# Mutations in a nanobody modelled against MlaB

The target was the putative phospholipid ABC transporter substrate binding periplasmic protein MlaB from Atlantibacter.

Target sequence: MADNLTWLREDDRLILRGELDQETVGALWEKREAAMSEVSVIDLYAIDRVDTSGLAMLLHLVQIGRQGGKHVSLAGISDKLTTLAKLYNLPADLIPVATS

Starting nanobody sequence (numbered sequentially, not by an antibody scheme): QVQLQESGGGLVQAGGSLRLSCAASGRFLVFMNAGWYRQAPGKEREFVATINILGGTDYADSVKGRFTISRDNAKNTVYLQMNSLKPEDTAVYYCAAGDFGPGGGPGRYAEYYQYWGQGTQVTVSS

Predicted structure:
């Protein structure tokens, strides 16, 4: 079993750790609704690797929170994630950056 | 591994409509590019439509405005709505899915798709 992605809740933060990529996103996808319950910040400071599947996962998590009435933001966005977002010309509002 | 199963093909008169479905198992299409290709007898397989993992779509010029690709992530299924069908649309239609390719470009190139369905026949009579 790959242990390259783990997540936990602290208050309103969903903290992701490890690798967020095509090999790891499936497990989070299956539990996405529970993971995002009452979440307003997705914390990425402990993410070591992200690919386009990881970007897609994050966009879906943000949408889940928005459908639940939350203003969801991302903290700890890496240069790689920023590069992926620019490569696909994603509007800035699809990746709501937190200020810390 | 991903298995793709097309359905919805058939015989239809020119001007008519069909909706093709492509159901996937093994992996989630939400994390893959998906597309439709078609091949008429004696011709090369040609690009029809694609939808990327971020929801962006692209179409061959010959079908733009008539065909619409969409995805239902909960059903792990991609669709091709084909309207205003012409005899020239007669072909075997293949569903394809693949990992996100380098450079993030649209999925027009068949090389970006690792998984293919067996195809469904669409025949448009005049």
């Amino acid at each position: 079993m790959a242990d390259n992605l783990t997540w936990l809740r602290e208050d309103d933060r969903l903290i992701l750790r490890g690798e967020l990529d095509q090999e790891t996103v499936g497990a989070l996808w299956e539990k996405r609704e529970a993971a995002m319950s009452e979440v307003s910040v997705i914390d990425l400071y402990a993410i070591d690797r992200v690919d386009t599947s990881g970007l897609a996962m994050l966009l879906h998590l943000v949408q889940i929170g928005r459908q639940g009435g939350k203003h969801v933001s991302l903290a700890g966005i890496s240069d790689k994630l920023t590069t992926l977002a620019k490569l696909y010309n994603l509007p800035a509002d699809l990746i709501p950056v937190a200020t810390s | 591994q991903v298995q793709l199963q097309e359905s919805g093909g058939g015989l239809v008169q020119a001007g008519g409509s069909l909706r093709l479905s492509c159901a996937a198992s093994g992996r989630f299409l939400v994390f893959m590019n998906a597309g439709w290709y078609r091949q008429a007898p004696g011709k090369e397989r040609e690009f029809v439509a694609t939808i990327n993992i971020l929801g962006g779509t692209d179409y061959a010029d010959s079908v733009k405005g008539r065909f619409t690709i969409s995805r239902d992530n909960a059903k792990n299924t991609v669709y091709l709505q084909m309207n205003s069908l012409k005899p020239e649309d007669t072909a075997v239609y293949y569903c394809a899915a693949g990992d996100f390719g380098p450079g993030g470009g649209p999925g027009r190139y068949a090389e970006y798709y690792q998984y293919w369905g067996q195809g469904t026949q669409v025949t448009v009579s005049s």

All structures and effects on binding were computed, and none was measured experimentally.

## F to W at position 28, V to Y at 30 and F to Y at 100

Together, these CDR1 and CDR3 mutations weakened the modelled interaction. Originally, binder F28 lay against target G26, W29 and E30, binder V30 against target W29 and H60, and binder F100 against target T52 and Y88. The mutant could not be placed reliably. Each replacement was larger, so crowding was possible. The starting design remained the parent sequence.

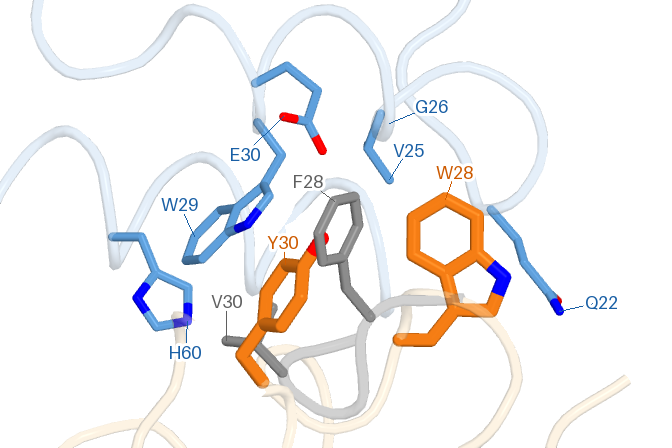
F to W at position 28 and V to Y at 30 near target W29 and H60, with old side chains gray, new ones orange and target residues blue. The close-ups each come from a single predicted structure, whose polar contacts are dashed; the discussion ignores those that don't recur across predictions.

## L to E at position 54

The calculation disfavored this CDR2 mutation. Binder L54 had rested on target L55, A56 and Y88, whereas the mutant had no dependable pose. A carboxylate probably suited this largely nonpolar patch poorly, because burying a charge strips away its water.

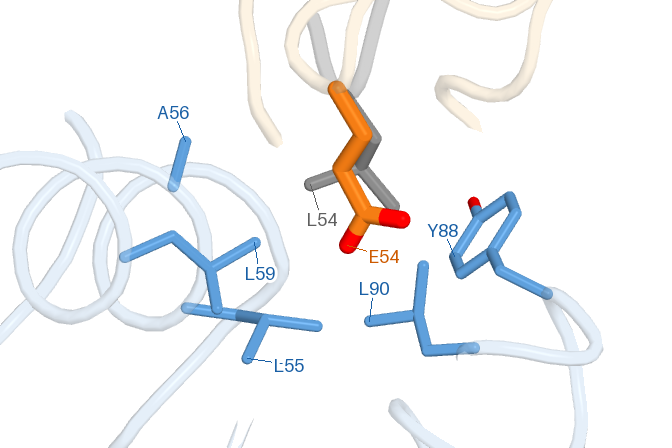
L to E at position 54, overlaid on the earlier pose beside target L55, A56 and Y88.

## F to M at position 100

The modelled interaction became stronger with this CDR3 mutation, which entered the parent sequence. Binder F100 had contacted target T52 and Y88, but M100 found no consistent partner, so the contacts did not explain the gain.

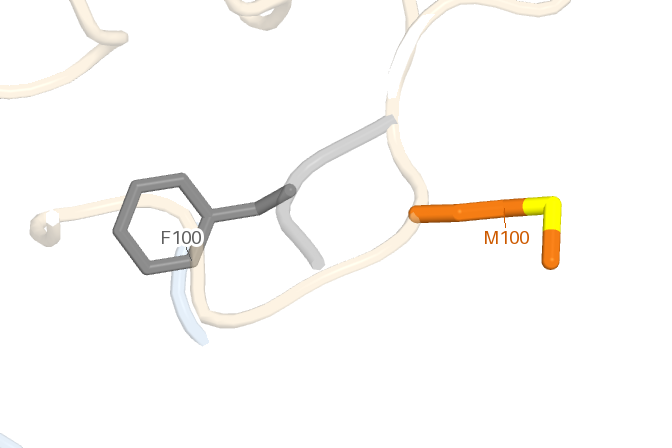
F to M at position 100, with the old binder overlaid on the new pose and no target residue close enough to draw.

## F to P at position 28

This CDR1 mutation gave a weaker modelled interaction and was discarded. Binder F28 had covered target G26, W29 and E30, and the mutant's placement was uncertain. Proline removes the aromatic surface and restricts the backbone, and either could have mattered.

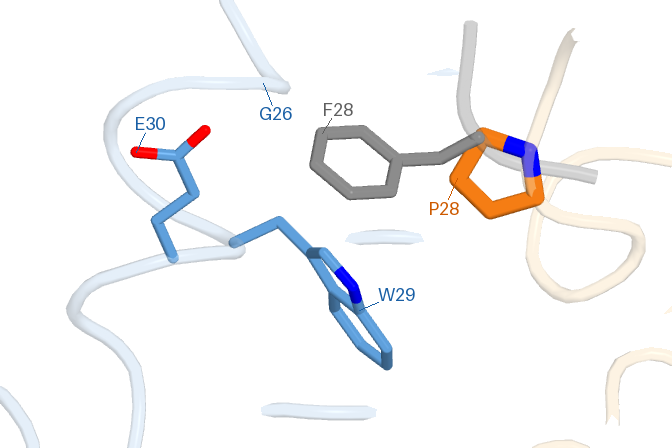
F to P at position 28 beside target G26, W29 and E30.

## Q to D at position 114

This CDR3 mutant was disfavored by the calculation. Binder Q114 had no persistent target contact, yet the mutant yielded no reliable complex. Direct contacts offered no explanation, and glutamine was retained.

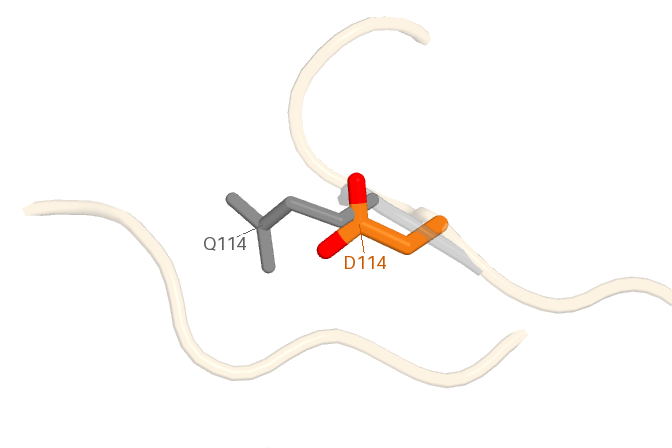
Q to D at position 114, with no target residue close enough to draw.

## F to E at position 28 and G to R at 105

The modelled interaction became much weaker with this pair. Binder F28 had met target G26, W29 and E30, while G105 in CDR3 only grazed target Y88. No trustworthy pose emerged. Glutamate might have been repelled by target E30, or arginine might have hindered a loop conformation available to glycine.

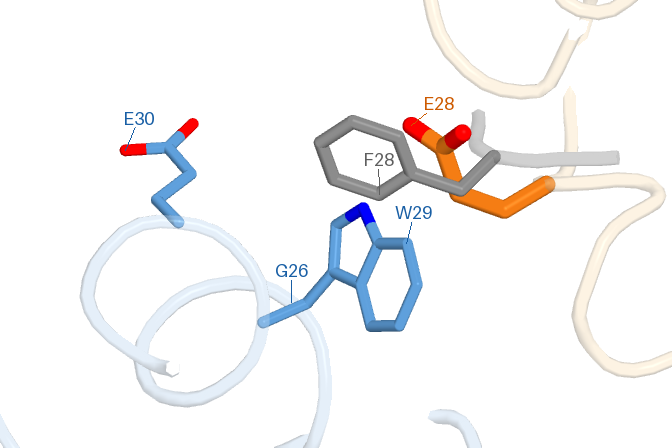
F to E at position 28 near target G26, W29 and E30.

## G to T at position 101 and G to L at 104

The calculation favored this CDR3 double mutant, which became the parent sequence. Binder G101 had lacked a steady contact, and G104 had only brushed target T52 and Y88. Afterwards, T101 lightly touched target Y88 and L104 settled against target L90, plausibly extending the hydrophobic interface.

The pose also shifted. Binder V30 and I53 gained backbone hydrogen bonds to target H60, binder F31 exchanged its contact with target S53 for one with H60, and binder F28 left target W29 and E30. The gain could have reflected this rearrangement, and neither mutation could be credited alone.

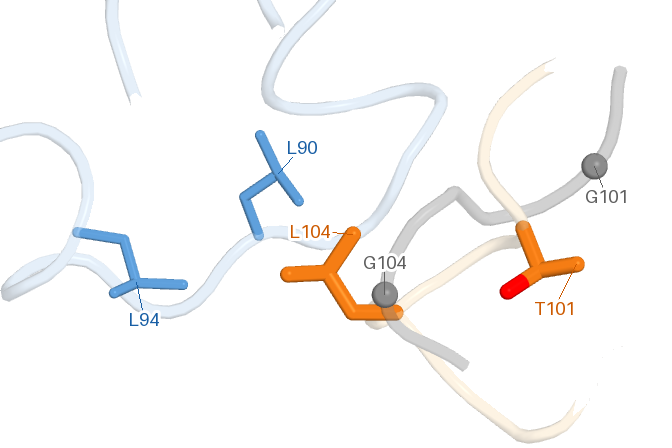
G to L at position 104 and G to T at 101 with target L90 and L94, the old binder overlaid on the new pose.

## F to L at position 28, A to T at 34 and M to L at 100

These mutations strengthened the modelled interaction and were all carried forward. In CDR1, F28 had retained only target G26, whereas L28 reached target W29. Binder position 34 made no stable contact before or after. In the shifted pose, binder M100 had lain against target L55, A56 and Y88, and L100 kept L55 and Y88.

Elsewhere, binder I53 gained target L59, and binder L54 lost target L94. The leucines may have fitted the new pose better, although their effects were not isolated.

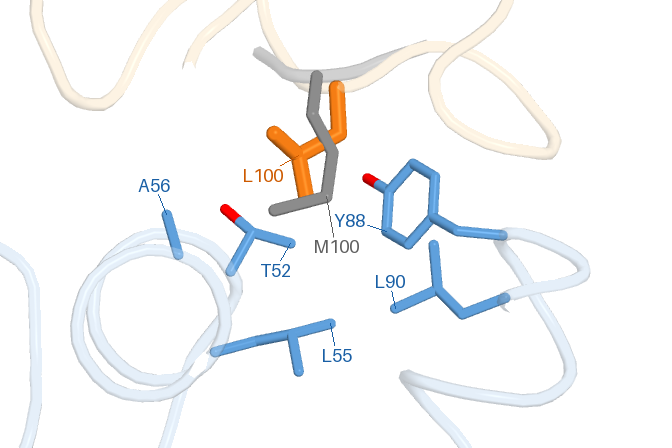
M to L at position 100 beside target L55, A56 and Y88.

## F to Y at position 31

This CDR1 mutation was strongly disfavored by the calculation. Binder F31 had nestled among target V25, W29, A56, M57 and H60, and the mutant could not be positioned with confidence. Tyrosine adds only a hydroxyl, suggesting that this mostly nonpolar pocket lacked either room or a hydrogen-bond partner for it.

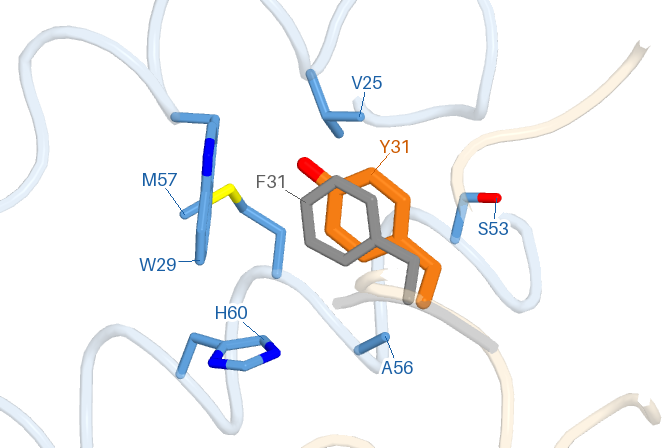
F to Y at position 31 among target V25, W29, A56, M57 and H60.

## L to D at position 54 and L to P at 104

A much weaker modelled interaction followed these mutations. Binder L54 had contacted target L59 and H60, and binder L104 had contacted target L59, L90 and L94. The mutant's pose was unresolved. Losing two leucines probably removed useful nonpolar packing, consistent with the earlier result for an acid at position 54.

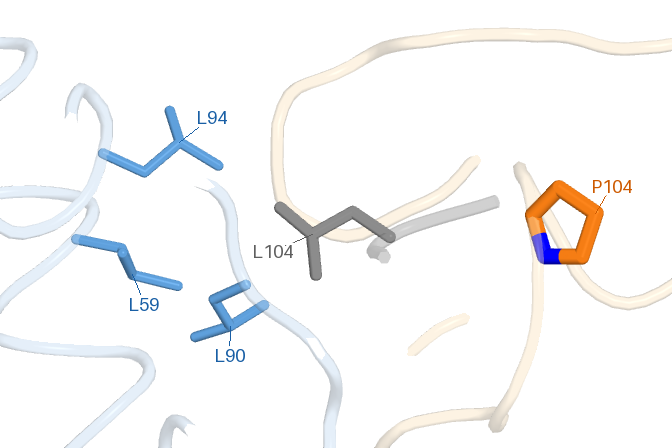
L to P at position 104, overlaid on the earlier pose near target L59, L90 and L94.

## M to Y at position 32 and Y to R at 109

This pair was favored by the calculation and joined the parent sequence. In CDR1, M32 had no regular partner, while Y32 skimmed target Q22 and S53. Position 109 in CDR3 made no lasting contact with either side chain. Binder R27, however, gained a salt bridge to target E23, so the benefit may have been indirect.

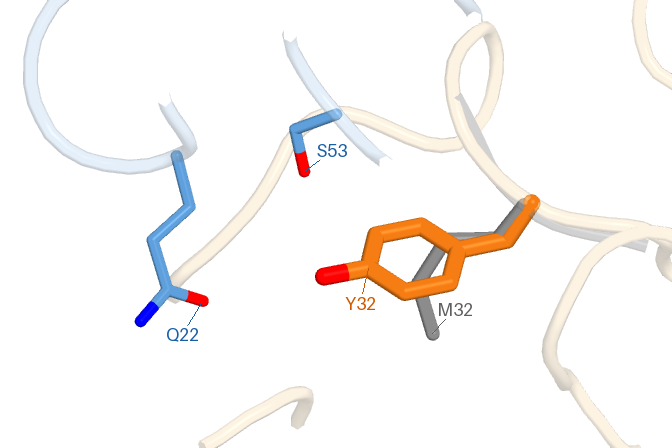
M to Y at position 32 near target Q22 and S53.

## L to T at position 54, D to W at 99 and G to M at 103

The modelled interaction weakened sharply in this mutant. Binder L54 had leaned on target L59 and H60. In CDR3, D99 had grazed target Y88, and G103 had formed a backbone-to-backbone hydrogen bond with it. No reliable arrangement was found afterwards. Reduced CDR2 packing or distortion of CDR3 by bulkier residues could have contributed.

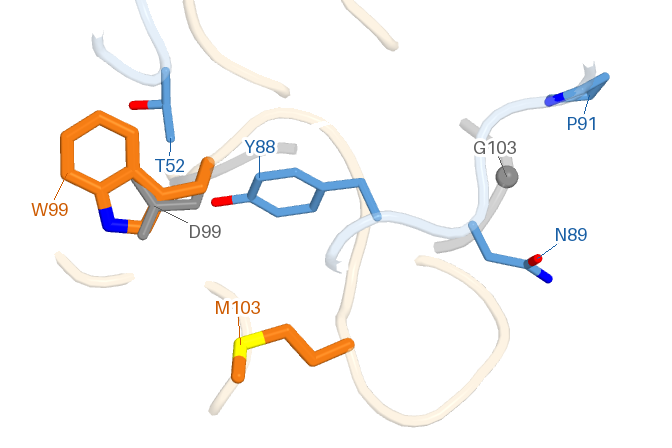
G to M at position 103 and D to W at 99, overlaid on the earlier pose near target Y88 and N89.

## R to N at position 27 and V to Q at 30

The calculation strongly disfavored these CDR1 mutations. Binder R27 had packed against target Q22 and paired with E23, whereas N27 only hydrogen-bonded to Q22. Binder Q30 preserved valine's contact with target W29 and backbone hydrogen bond to H60, but neighboring binder L28 lost W29. The missing salt bridge and reduced packing were both plausible causes.

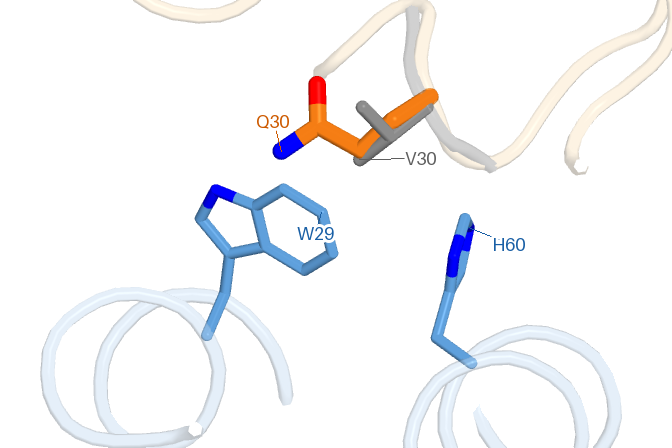
V to Q at position 30 beside target W29 and H60.

## Y to F at position 32 and L to G at 100

This pair greatly weakened the modelled interaction. Binder F32 lost tyrosine's light contacts with target Q22 and S53. Binder G100 merely brushed target Y88, where leucine had engaged both L55 and Y88. The salt bridge from binder R27 to target E23 also disappeared, as did packing of binder I53 on target L59 and binder L104 on target L90, suggesting loosening across all three loops.

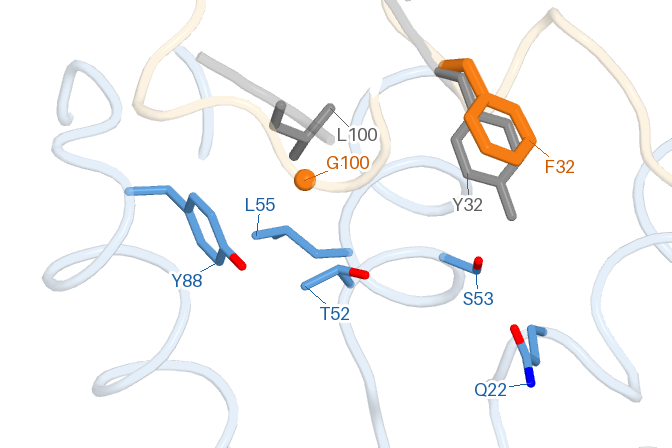
L to G at position 100 and Y to F at 32 with target Q22, S53, L55 and Y88.

## Q to D at position 114, revisited

On the updated parent sequence, this mutation left the modelled interaction essentially unchanged and was not adopted. Neither residue contacted the target consistently. Its earlier penalty therefore appeared to depend on the surrounding sequence or pose.

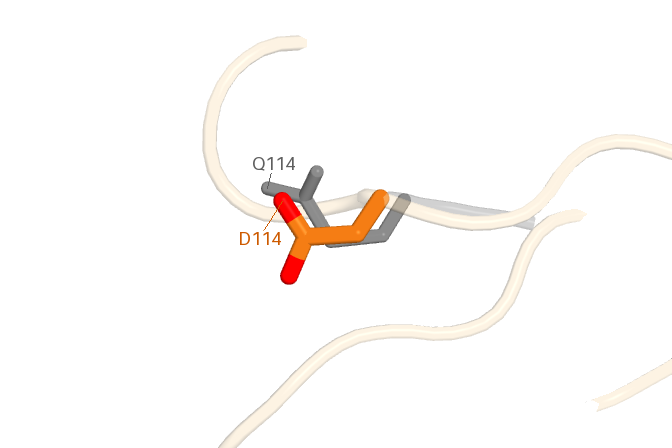
Q to D at position 114, again with no target residue within drawing range.

## R to S at position 27, L to I at 28 and Y to V at 32

This CDR1 mutant was heavily disfavored by the calculation. Binder R27 had engaged target Q22 and E23, binder L28 had met target W29, and binder Y32 had skimmed target Q22 and S53. The new pose was uncertain. Serine could not supply the salt bridge, and two beta-branched residues may also have altered the loop.

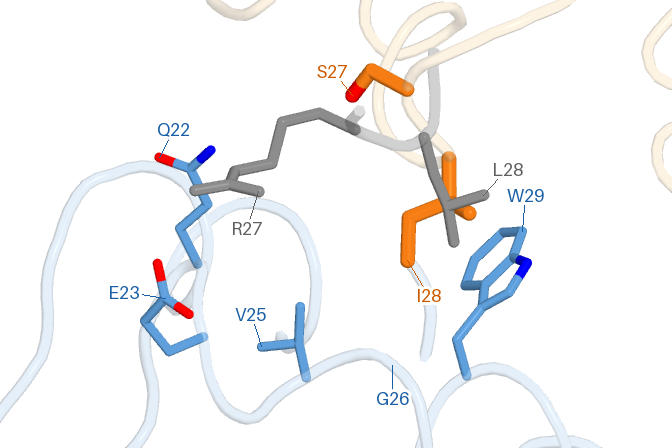
R to S at position 27 and L to I at 28 near target Q22, E23 and W29.

## R to T at position 27, D to N at 99 and P to E at 102

The modelled interaction was weaker with these mutations. Binder T27 lost the salt bridge to target E23 and scarcely reached Q22. Binder N99, like aspartate, grazed target Y88. Binder P102 had also grazed Y88, whereas E102 packed against and hydrogen-bonded to target N89. These new contacts apparently did not offset the losses.

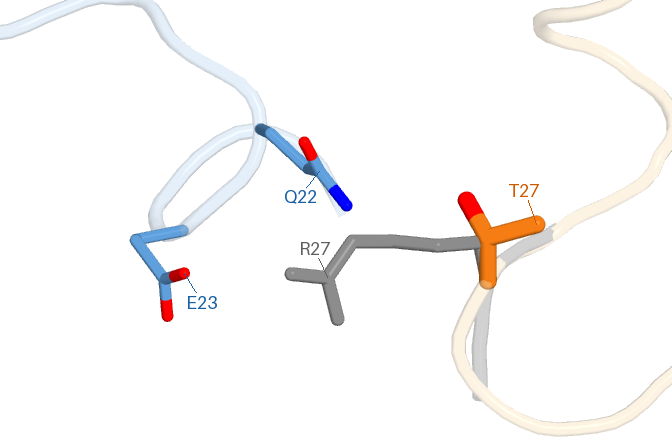
R to T at position 27 beside target Q22 and E23.

## F to H at position 31

This mutation made the modelled interaction far weaker. Binder F31 had occupied the pocket formed by target V25, W29, A56, M57 and H60, and the mutant had no convincing placement. As with tyrosine, a more polar ring seemed a poor substitute for phenylalanine.

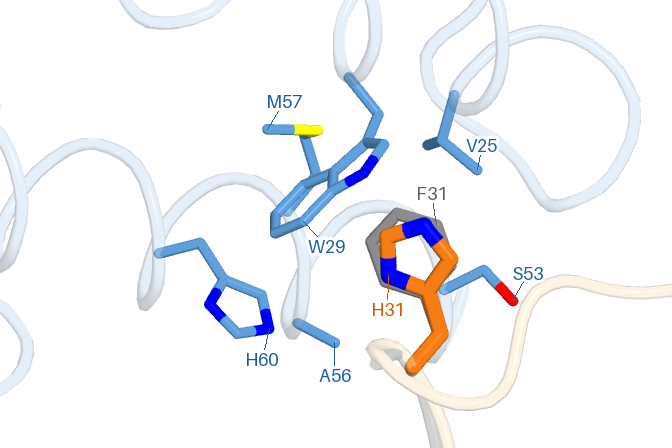
F to H at position 31, overlaid on the earlier pose among target V25, W29, A56, M57 and H60.

## The final design and what the predictions favored

The best design carried L28, Y32, T34, L100, T101, L104 and R109. Its modelled interaction was much stronger than that of the starting nanobody, and its interface was predicted with moderate confidence.

Final sequence: QVQLQESGGGLVQAGGSLRLSCAASGRLLVFYNTGWYRQAPGKEREFVATINILGGTDYADSVKGRFTISRDNAKNTVYLQMNSLKPEDTAVYYCAAGDLTPGLGPGRRAEYYQYWGQGTQVTVSS

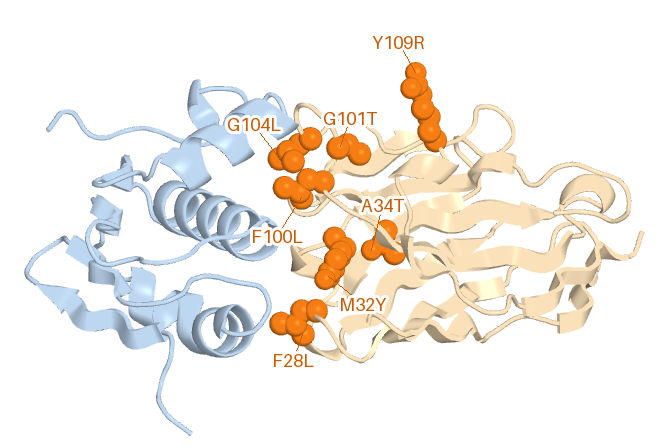
The final complex, with the target pale blue, the binder pale orange and side chains differing from the start as orange spheres.

The predictions favored a largely hydrophobic interface, with binder F31 in the pocket beside target W29 and H60. Aliphatic binder residues surrounded it: L28 and V30 on target W29, I53 and L54 around target L59, L100 on target L55 and Y88, and L104 on target L90 and L94. Framework N73 also touched target W29.

The favored polar contacts were a salt bridge from positively charged binder R27 to target E23, and backbone hydrogen bonds from binder V30 and I53 to target H60 and from binder G103 to target Y88.

Single mutants argued against polar rings at binder position 31 and, in the earlier pose, glutamate at 54 and proline at 28. The predictions also disfavored removing the charge at 27, replacing leucine at 54, 100 or 104, and enlarging G103, although that evidence came from combined mutations.